# Designing a nanobody against a Nocardioides acyl carrier protein

The target is an acyl carrier protein from Nocardioides, possibly a single domain of it: MTENGRERIERILVQEWSELLPEATVEPSSNIFALGAHSLMIGRIASRCRARHGIDLEFAAFFELPVIRDLARSAAERAAAS

The starting binder is a nanobody, numbered sequentially along its chain like the target: QVQLQESGGGLVQAGGSLRLSCAASGTISGILAMGWYRQAPGKERELVASINISGRTYYADSVKGRFTISRDNAKNTVYLQMNSLKPEDTAVYYCAVPRLIDPALGLFDFYWGQGTQVTVSS

Modelled complex:
């Protein structure tokens, strides 16, 4: 069964943020700034998403949509439209 | 290069209201969002509310329904309306603004205000 693009991106973002914040509980509803994200982490997440998963995330998008689920939804919609 | 001027703190009785303001000036290109954090003695700083350039807001669960963030784009000023204040809202409130340092490397910095004390007495 194929996972839809939104659910895939959401799972990936939770996974990648969890790796950078091993002491935090990262969930789809988490706001990355409430988790304590700083600039180097955001850059690392964007780079890993592109390199490991083929997901392109604009850096501004993290500030526009800081809740993981919202960012994932937006990223899936942009991928489908291209 | 971004200067933040906070105002509006003070002493208020429980159930009261305060309105905080934070004006950004200086080199303001690249500002993506503005937010309020707070830190009570002995506690970690926590995000209270934020608003991005498109007007999307975020609120911590502890303040939802009581606090409202808004923005005046013409003045690069963000406001935090705090209603139904409780003693546990007592903290130093800080305005924070992310600024792009190097978009190619994904580097951002946060500029912080000096903080404004909010004290809610029972």
């Amino acid at each position: 069964m194929t996972e839809n693009g939104r659910e895939r991106i959401e799972r990936i973002l939770v996974q990648e943020w969890s790796e950078l914040l091993p002491e935090a509980t990262v969930e789809p509803s988490s706001n990355i700034f409430a988790l304590g994200a700083h600039s180097l982490m955001i850059g690392r997440i964007a780079s890993r998403c592109r390199a490991r998963h083929g997901i392109d995330l604009e850096f501004a998008a993290f500030f526009e949509l800081p809740v993981i689920r919202d960012l994932a939804r937006s990223a899936a919609e942009r991928a489908a439209a291209s | 290069q971004v200067q933040l001027q906070e105002s509006g703190g003070g002493l208020v009785q429980a159930g009261g209201s305060l309105r905080l303001s934070c004006a950004a000036s200086g080199t303001i290109s690249g500002i993506l969002a503005m937010g309020w954090y707070r830190q009570a003695p002995g506690k970690e700083r926590e995000l209270v509310a934020s608003i991005n350039i498109s007007g999307r807001t975020y609120y911590a669960d502890s303040v939802k329904g009581r606090f409202t963030i808004s923005r005046d784009n013409a003045k690069n000023t963000v406001y935090l309306q705090m209603n139904s204040l409780k003693p546990e809202d007592t903290a130093v409130y800080y305005c924070a603004v992310p600024r792009l340092i190097d978009p190619a490397l994904g580097l951002f910095d946060f500029y912080w205000g000096q903080g404004t004390q909010v004290t809610v007495s029972s």

Everything said here about binding comes from computed structures and outcomes, with nothing measured.

## CDR1 and CDR2 beside target Phe63, Glu64 and Leu65

The first variant changes Leu32 to Ser in CDR1, and the predicted effect is negative. Leucine rests against target Ala60 and Phe63, whereas the serine variant has no reliable placement on the target. A short polar side chain probably cannot cover this nonpolar patch. The starting sequence remains the working design.

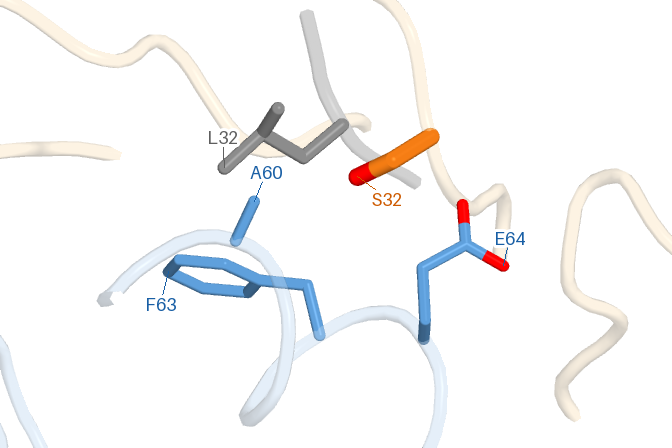
Leu32 to Ser near target Ala60, Phe63 and Glu64, with the old side chain gray, the new one orange and target residues blue. The close-ups each come from a single predicted structure, whose polar contacts are dashed; only those that persist from model to model count as bonds in the text.

Substituting Arg56 to His in CDR2 together with Pro98 to Ser in CDR3 is expected to hurt. Arg56 lies along target Leu65 and Pro98 against target Phe63, but with the replacements the binding mode becomes uncertain. Histidine has less reach than arginine, and serine lacks proline's rigid nonpolar ring, so either could be responsible. Neither is kept.

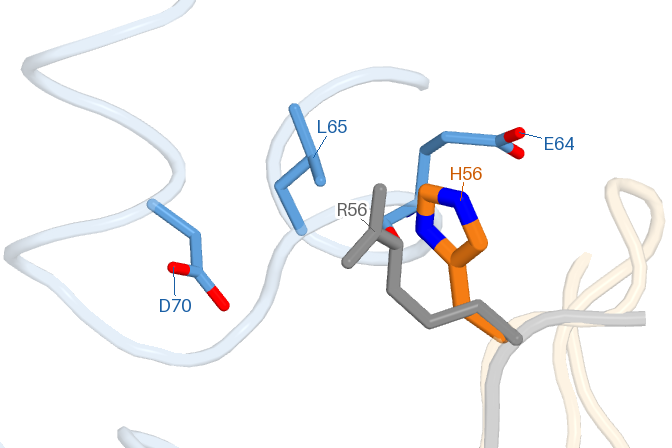
Arg56 to His, overlaid on the earlier design's pose, with target Glu64, Leu65 and Asp70.

With Ile53 to Arg in CDR2, predicted affinity rises. Isoleucine only grazes target Glu64, while arginine forms a salt bridge with it, a natural pairing for an acidic side chain. Binder Tyr58 also gains contact with target Ala34, and binder Pro103 with target Phe59. Arg53 enters the working design.

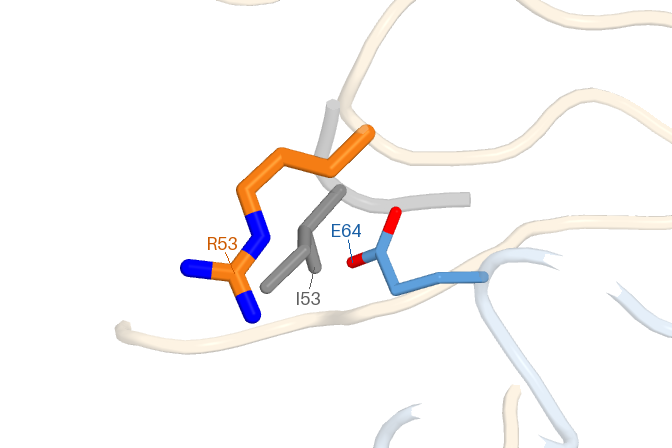
Ile53 to Arg beside target Glu64.

## CDR3 across target Phe33 and Phe59

A variant combining Gly106 to Arg and Phe110 to Glu, both in CDR3, underperforms badly in silico. In the working design, Gly106 skims target Ser39, Gly43 and Phe59, and Phe110 packs against target Phe33. No dependable complex emerges for the variant. Putting a carboxylate where an aromatic ring meets another is plausibly costly, although this pair cannot separate the two effects. Both substitutions are discarded.

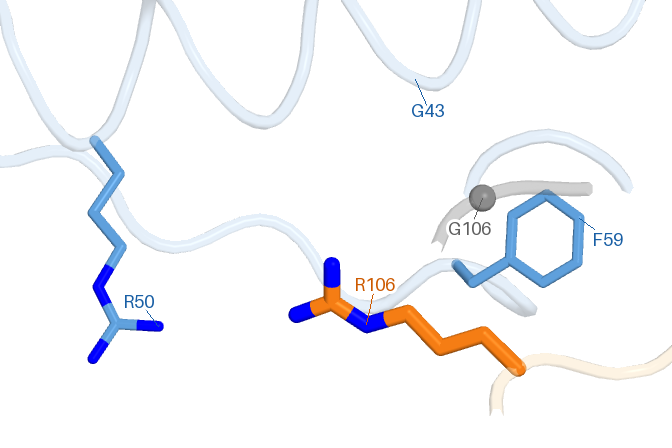
Gly106 to Arg, superimposed on the earlier design's pose, with target Gly43, Arg50 and Phe59.

## The CDR2 loop around target Glu64

Changing Asn52 to Ser in CDR2 improves the modelled interface. Asparagine hydrogen-bonds to the backbone of target Glu64. Serine bonds to the side chain instead and still packs against the residue, while binder Ser54 gains hydrogen bonds to Glu64 through both its backbone and its hydroxyl. The smaller residue seems to let the loop settle around the carboxylate. That apparently outweighs the loss of contacts from binder Tyr58 to target Ala34 and from binder Leu100 to target Phe63. Ser52 is carried forward.

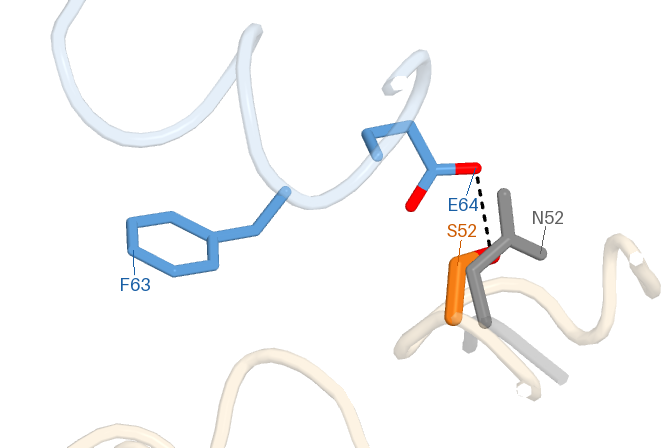
Asn52 to Ser with target Phe63 and Glu64.

## The aromatic patch of target Phe33, Phe59 and Phe63

Ala33 to Leu in CDR1, paired with Pro98 to Ile in CDR3, has a negative predicted effect. Locally the changes look reasonable. Alanine hardly reaches target Phe63, whereas leucine packs against target Phe33, and Ile98 adds that same ring to proline's contact with Phe63. Elsewhere, however, binder Leu100 and Phe108 lose target Phe59, and the backbone of binder Ser54 loses its bond to target Glu64. In this setting the added bulk may shift the binder at the expense of other contacts. The working design is unchanged.

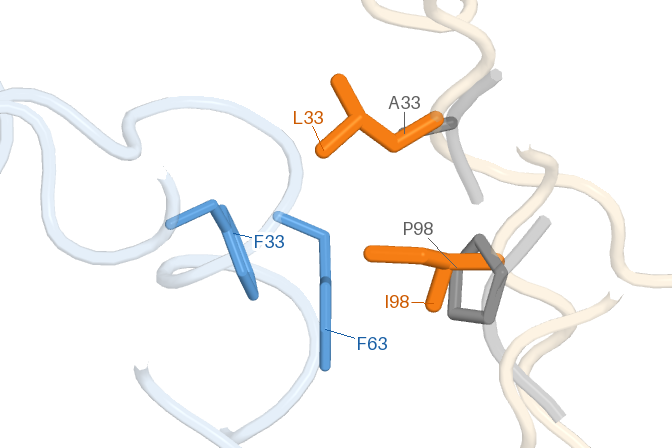
Pro98 to Ile and Ala33 to Leu with target Phe33 and Phe63.

The CDR3 pair Arg99 to Val and Gly106 to Arg outperforms the working design in silico. Position 99 has no lasting contact with the target as either residue. Arg106 packs against target Phe59, which glycine only brushes, but it also brings a positive charge close to target Arg50. The backbone of binder Arg53 gains a hydrogen bond to target Glu64, and binder Leu32 loses target Ala60.

These mixed changes do not clearly explain the gain, and neither substitution can take the credit alone. Arg106 is evidently tolerated here, which points suspicion at Glu110 in the earlier pairing. Val99 and Arg106 are both retained.

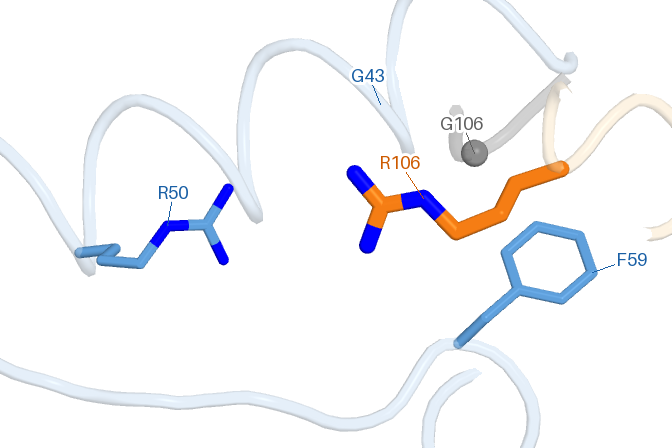
Gly106 to Arg with target Gly43, Arg50 and Phe59.

Predicted affinity falls sharply when Ser52 to Asn in CDR2 is combined with Phe110 to Leu in CDR3. Ser52 hydrogen-bonds to target Glu64 and Phe110 lies against target Phe33, but the variant cannot be positioned with confidence. It undoes a favorable substitution and removes an aromatic ring at once, so both changes may contribute. Neither is adopted.

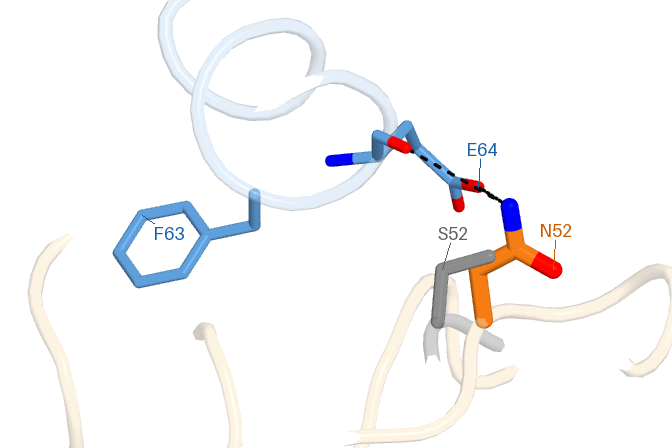
Ser52 to Asn with target Phe63 and Glu64.

Ala33 to Leu in CDR1, with Pro98 to Ile and Phe110 to Tyr in CDR3, is expected to help. As before, Leu33 reaches target Phe33, and Ile98 spans target Phe33 and Phe63. Tyr110 preserves the ring contact with Phe33 and adds a hydrogen bond to the backbone of target Ala37. In the binder's framework, Tyr37 now bonds to the backbone of target Phe33 and Leu47 meets target Asn31, while binder Phe108 extends to target Ala37.

The first two substitutions were unfavorable as a pair, so it is tempting to credit the tyrosine hydroxyl. But the working design has also acquired Val99 and Arg106 since then, and the benefit may depend on the combination. All three substitutions join the working design.

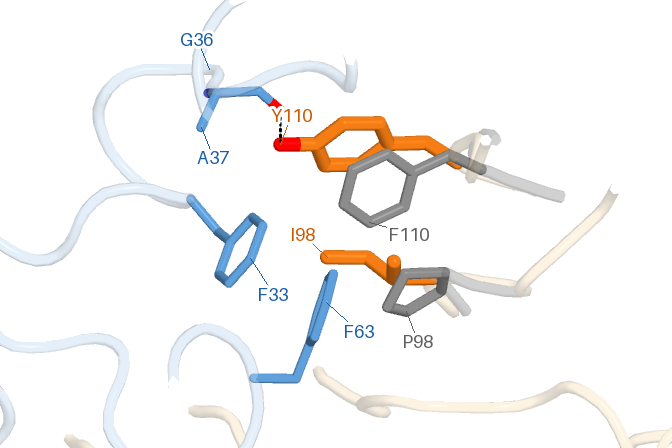
Phe110 to Tyr and Pro98 to Ile with target Phe33, Gly36, Ala37 and Phe63.

## Hydrogen bonds to target Glu64 and Ala37

The modelled interface deteriorates markedly with Ser54 to Pro and Arg56 to Tyr in CDR2, plus Tyr110 to Phe in CDR3. Proline has neither a backbone NH nor a hydroxyl, so it merely touches target Glu64 where serine was hydrogen-bonded. Tyr56 maintains the contact with target Leu65. Phe110 keeps target Phe33 but cannot bond to target Ala37, and binder Tyr37 loses its hydrogen bond too.

Binder Ser52 switches from the side chain of Glu64 to its backbone, and new packing appears against target Pro66 and Ala34. These gains seem unable to make up for the lost polar contacts, and the variant is set aside.

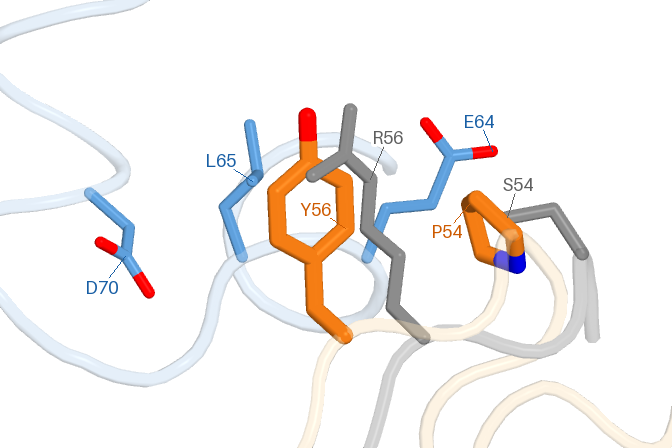
Arg56 to Tyr and Ser54 to Pro with target Glu64, Leu65 and Asp70.

Leu32 to Gln in CDR1, Ser54 to Trp in CDR2 and Tyr110 to Asn in CDR3 together have a strongly negative predicted effect. Glutamine still packs against target Phe63, as leucine does. Tryptophan leans on target Glu64 without serine's hydrogen bonds, and Asn110 makes no stable contact, giving up both target Phe33 and Ala37. Binder Tyr37 and Phe108 also lose their hold on target Phe33. Both ends of the interface appear to loosen, though the blame cannot be divided. None of these changes is kept.

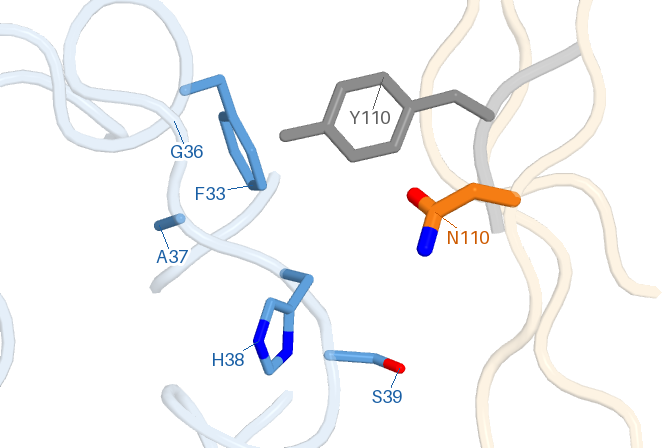
Tyr110 to Asn with target Phe33, Gly36, Ala37, His38 and Ser39.

On its own, Ser54 to Asp in CDR2 lowers predicted affinity steeply. Serine's hydrogen bonds to target Glu64 give way to a close approach between two negative charges. Binder Arg53 regains a salt bridge with Glu64, but binder Phe108 loses target Phe59 and binder Tyr110 loses target Phe33. Repulsion is a likely contributor, and the results with proline and tryptophan fit a broader need for a small hydrogen-bond donor here. Ser54 stays.

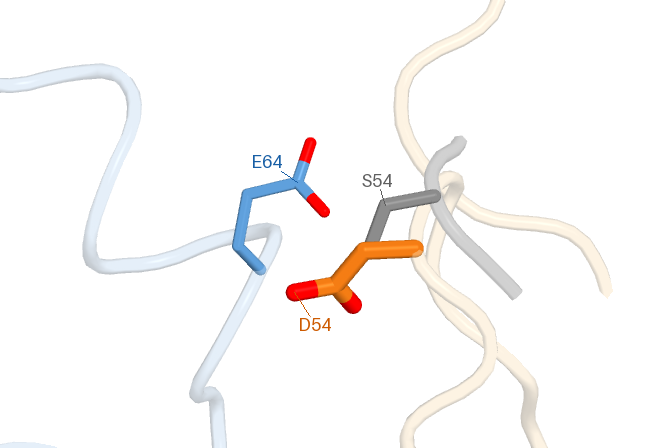
Ser54 to Asp beside target Glu64.

## Side-chain shape around target Phe33

The variant carrying Leu33 to Tyr in CDR1 and Arg56 to Glu in CDR2 underperforms by a wide margin in silico. Tyrosine retains leucine's contact with target Phe33, adds target Pro66 and hydrogen-bonds to target Asn31. Glu56 still lies against target Leu65, while binder Phe108 loses target Ala37. The contacts do little to explain so large a drop. An acidic residue near target Glu64 and Asp70 could be unfavorable, or the tyrosine could be too bulky. The pair is dropped.

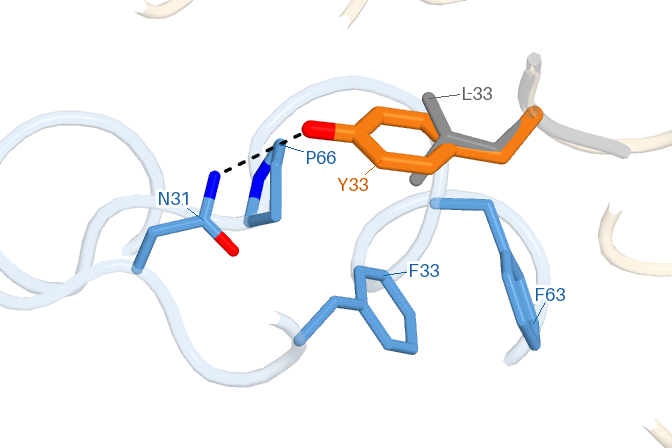
Leu33 to Tyr with target Asn31, Phe33, Phe63 and Pro66.

Leu33 to Val in CDR1 with Leu100 to Ile in CDR3 is expected to hurt considerably. The two leucines pack against target Phe33 and Phe59 respectively, and their replacement leaves the docking uncertain. Valine and isoleucine are both hydrophobic, but they branch closer to the backbone, so shape may matter as much as polarity. The working design keeps both leucines.

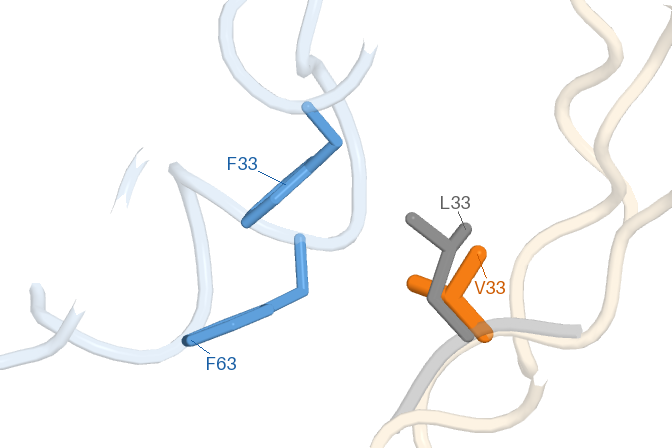
Leu33 to Val, laid over the earlier design's pose, with target Phe33 and Phe63.

A large fall in predicted affinity follows Leu33 to Glu in CDR1 combined with Ile98 to Leu and Phe108 to Leu in CDR3. Leu33 and Ile98 both meet target Phe33, and Ile98 also meets Phe63. Phe108 is central, touching target Phe33, Ala37, His38, Ser39, Ile42, Phe59 and Phe63, with a backbone hydrogen bond to Ser39. The variant yields no trustworthy arrangement. Adding charge to this nonpolar patch and shrinking its central residue are both plausible causes, and it is not retained.

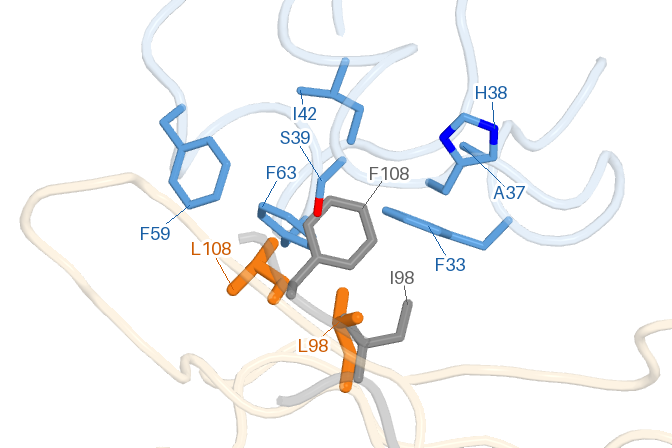
Phe108 to Leu and Ile98 to Leu, placed on the earlier design's pose, with target Phe33, Ala37, His38, Ser39, Ile42, Phe59 and Phe63.

With Leu107 to Asn, Phe108 to Ile and Tyr110 to Asn, all in CDR3, the modelled interface deteriorates severely. Leu107 has only a glancing contact with target Ser39, and neither asparagine engages the target steadily. Of phenylalanine's partners, Ile108 keeps just target Ser39, Phe59 and Phe63. Binder Tyr37 loses its bond to target Phe33, and binder Leu100 loses target Phe59. Removing both aromatic rings probably leaves the patch poorly filled, so the working design stands.

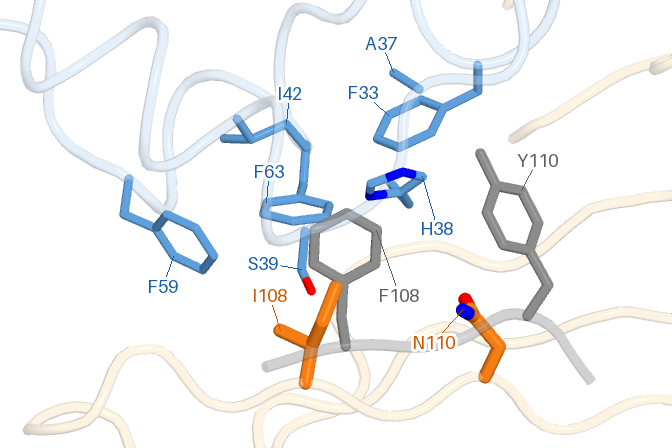
Phe108 to Ile and Tyr110 to Asn with target Phe33, Ala37, His38, Ser39, Ile42, Phe59 and Phe63.

## CDR2 between target Asn31 and Val67

For Ser52 to Asn with Tyr58 to Thr, both in CDR2, the predicted effect is strongly negative. Asn52 bonds to the backbone of target Glu64 in place of its side chain, and binder Ser54 loses its own backbone bond to that residue. Tyr58 spans target Asn31 and Val67, whereas the shorter threonine reaches only Val67. The result agrees with the earlier preference for Ser52, although Thr58 may share the cost. Neither substitution is taken up.

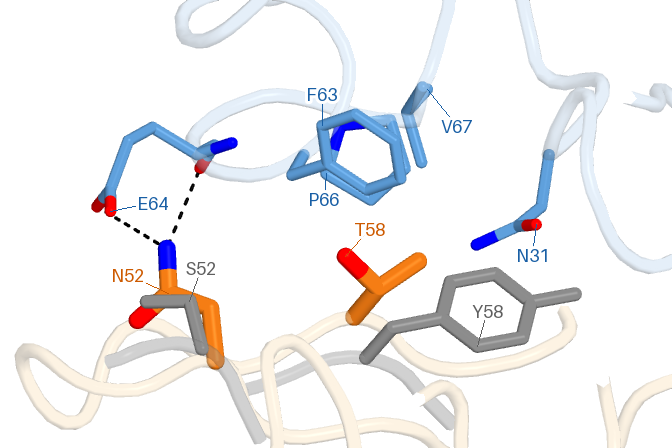
Ser52 to Asn and Tyr58 to Thr with target Asn31, Phe63, Glu64, Pro66 and Val67.

## CDR3 beside target Ala37 to Ser39

Leu107 to Ile in CDR3 leaves predicted affinity about unchanged. Either side chain only grazes target Ser39, so a difference in branching presumably matters little at this edge of the interface. Leu107 remains in the working design.

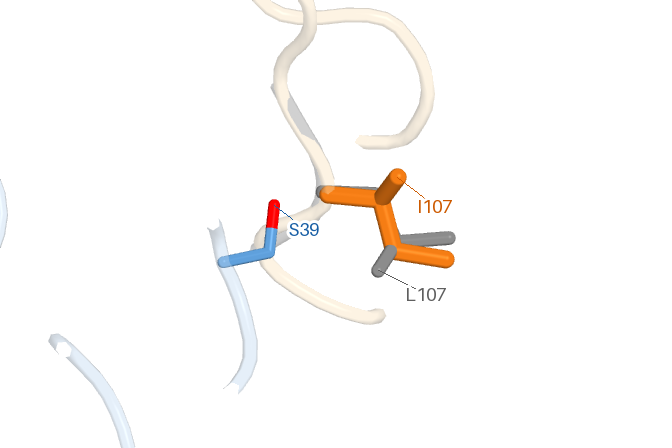
Leu107 to Ile beside target Ser39.

Combining Leu107 to Ile with Tyr110 to Glu in CDR3 is expected to hurt greatly. Ile107 now has no consistent contact. Glu110 merely brushes target Ala37 and His38, losing tyrosine's packing against target Phe33 and its hydrogen bond to Ala37. Binder Phe108 also loses both of those residues, while binder Arg56 gains a bond to the backbone of target Glu64. Because Ile107 alone is neutral, Glu110 is the likely cause: it supplies neither a ring nor a hydrogen-bond donor. The variant is discarded.

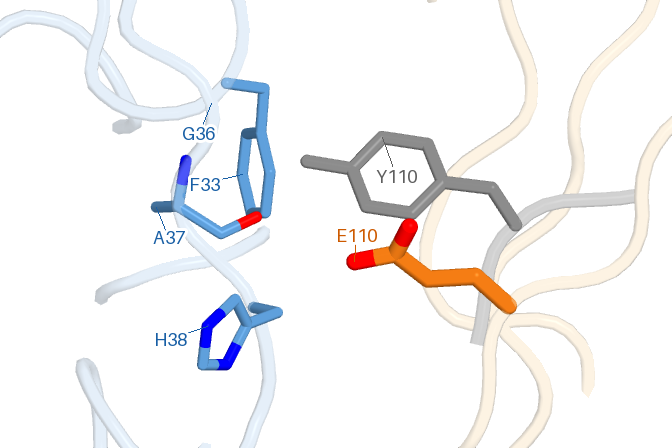
Tyr110 to Glu with target Phe33, Gly36, Ala37 and His38.

## What the target wants from a binder

The best design overall carries Ala33 to Leu, Asn52 to Ser, Ile53 to Arg, Pro98 to Ile, Arg99 to Val, Gly106 to Arg and Phe110 to Tyr. It far outperforms the start in silico, and its interface is predicted with confidence.

Its sequence is: QVQLQESGGGLVQAGGSLRLSCAASGTISGILLMGWYRQAPGKERELVASISRSGRTYYADSVKGRFTISRDNAKNTVYLQMNSLKPEDTAVYYCAVIVLIDPALRLFDYYWGQGTQVTVSS

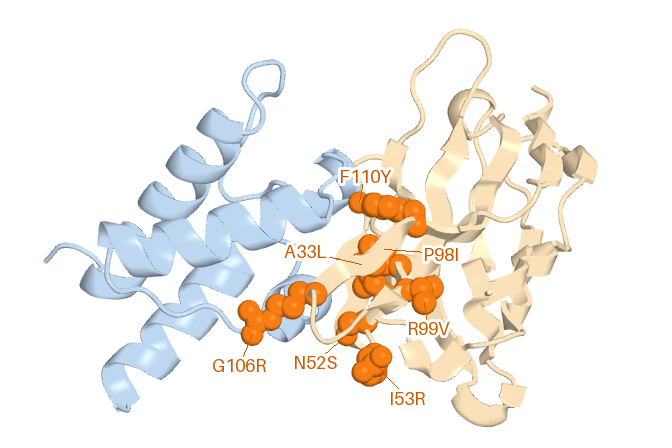
The whole final complex, with the target pale blue, the binder pale orange and side chains that differ from the start as orange spheres.

The predictions favor well-fitted nonpolar side chains over target Phe33, Phe59 and Phe63. Binder Phe108 sits at the center, supported by Leu32, Leu33, Ile98, Leu100 and Arg106. At binder position 110 they favor an aromatic ring, with tyrosine in the best combination, covering target Phe33 while bonding to the backbone of target Ala37. Framework Tyr37 and Leu47 support this side of the interface.

Around target Glu64, the predictions favor small hydrogen-bond donors at binder positions 52 and 54, with arginine at 53. Nearby, binder Arg56 and Tyr58 provide the reach to cover target Leu65, Asn31 and Val67.

They argue against an acidic residue at binder position 54 or 110, serine at 32 and asparagine at 52. Less certainly, because the substitutions came in groups, they disfavor proline or a bulky residue at 54, loss of the ring at 108 and replacement of the leucines at 33 and 100. An added contact does not guarantee a better prediction, so each substitution has to be judged with its neighbors and by what it costs elsewhere.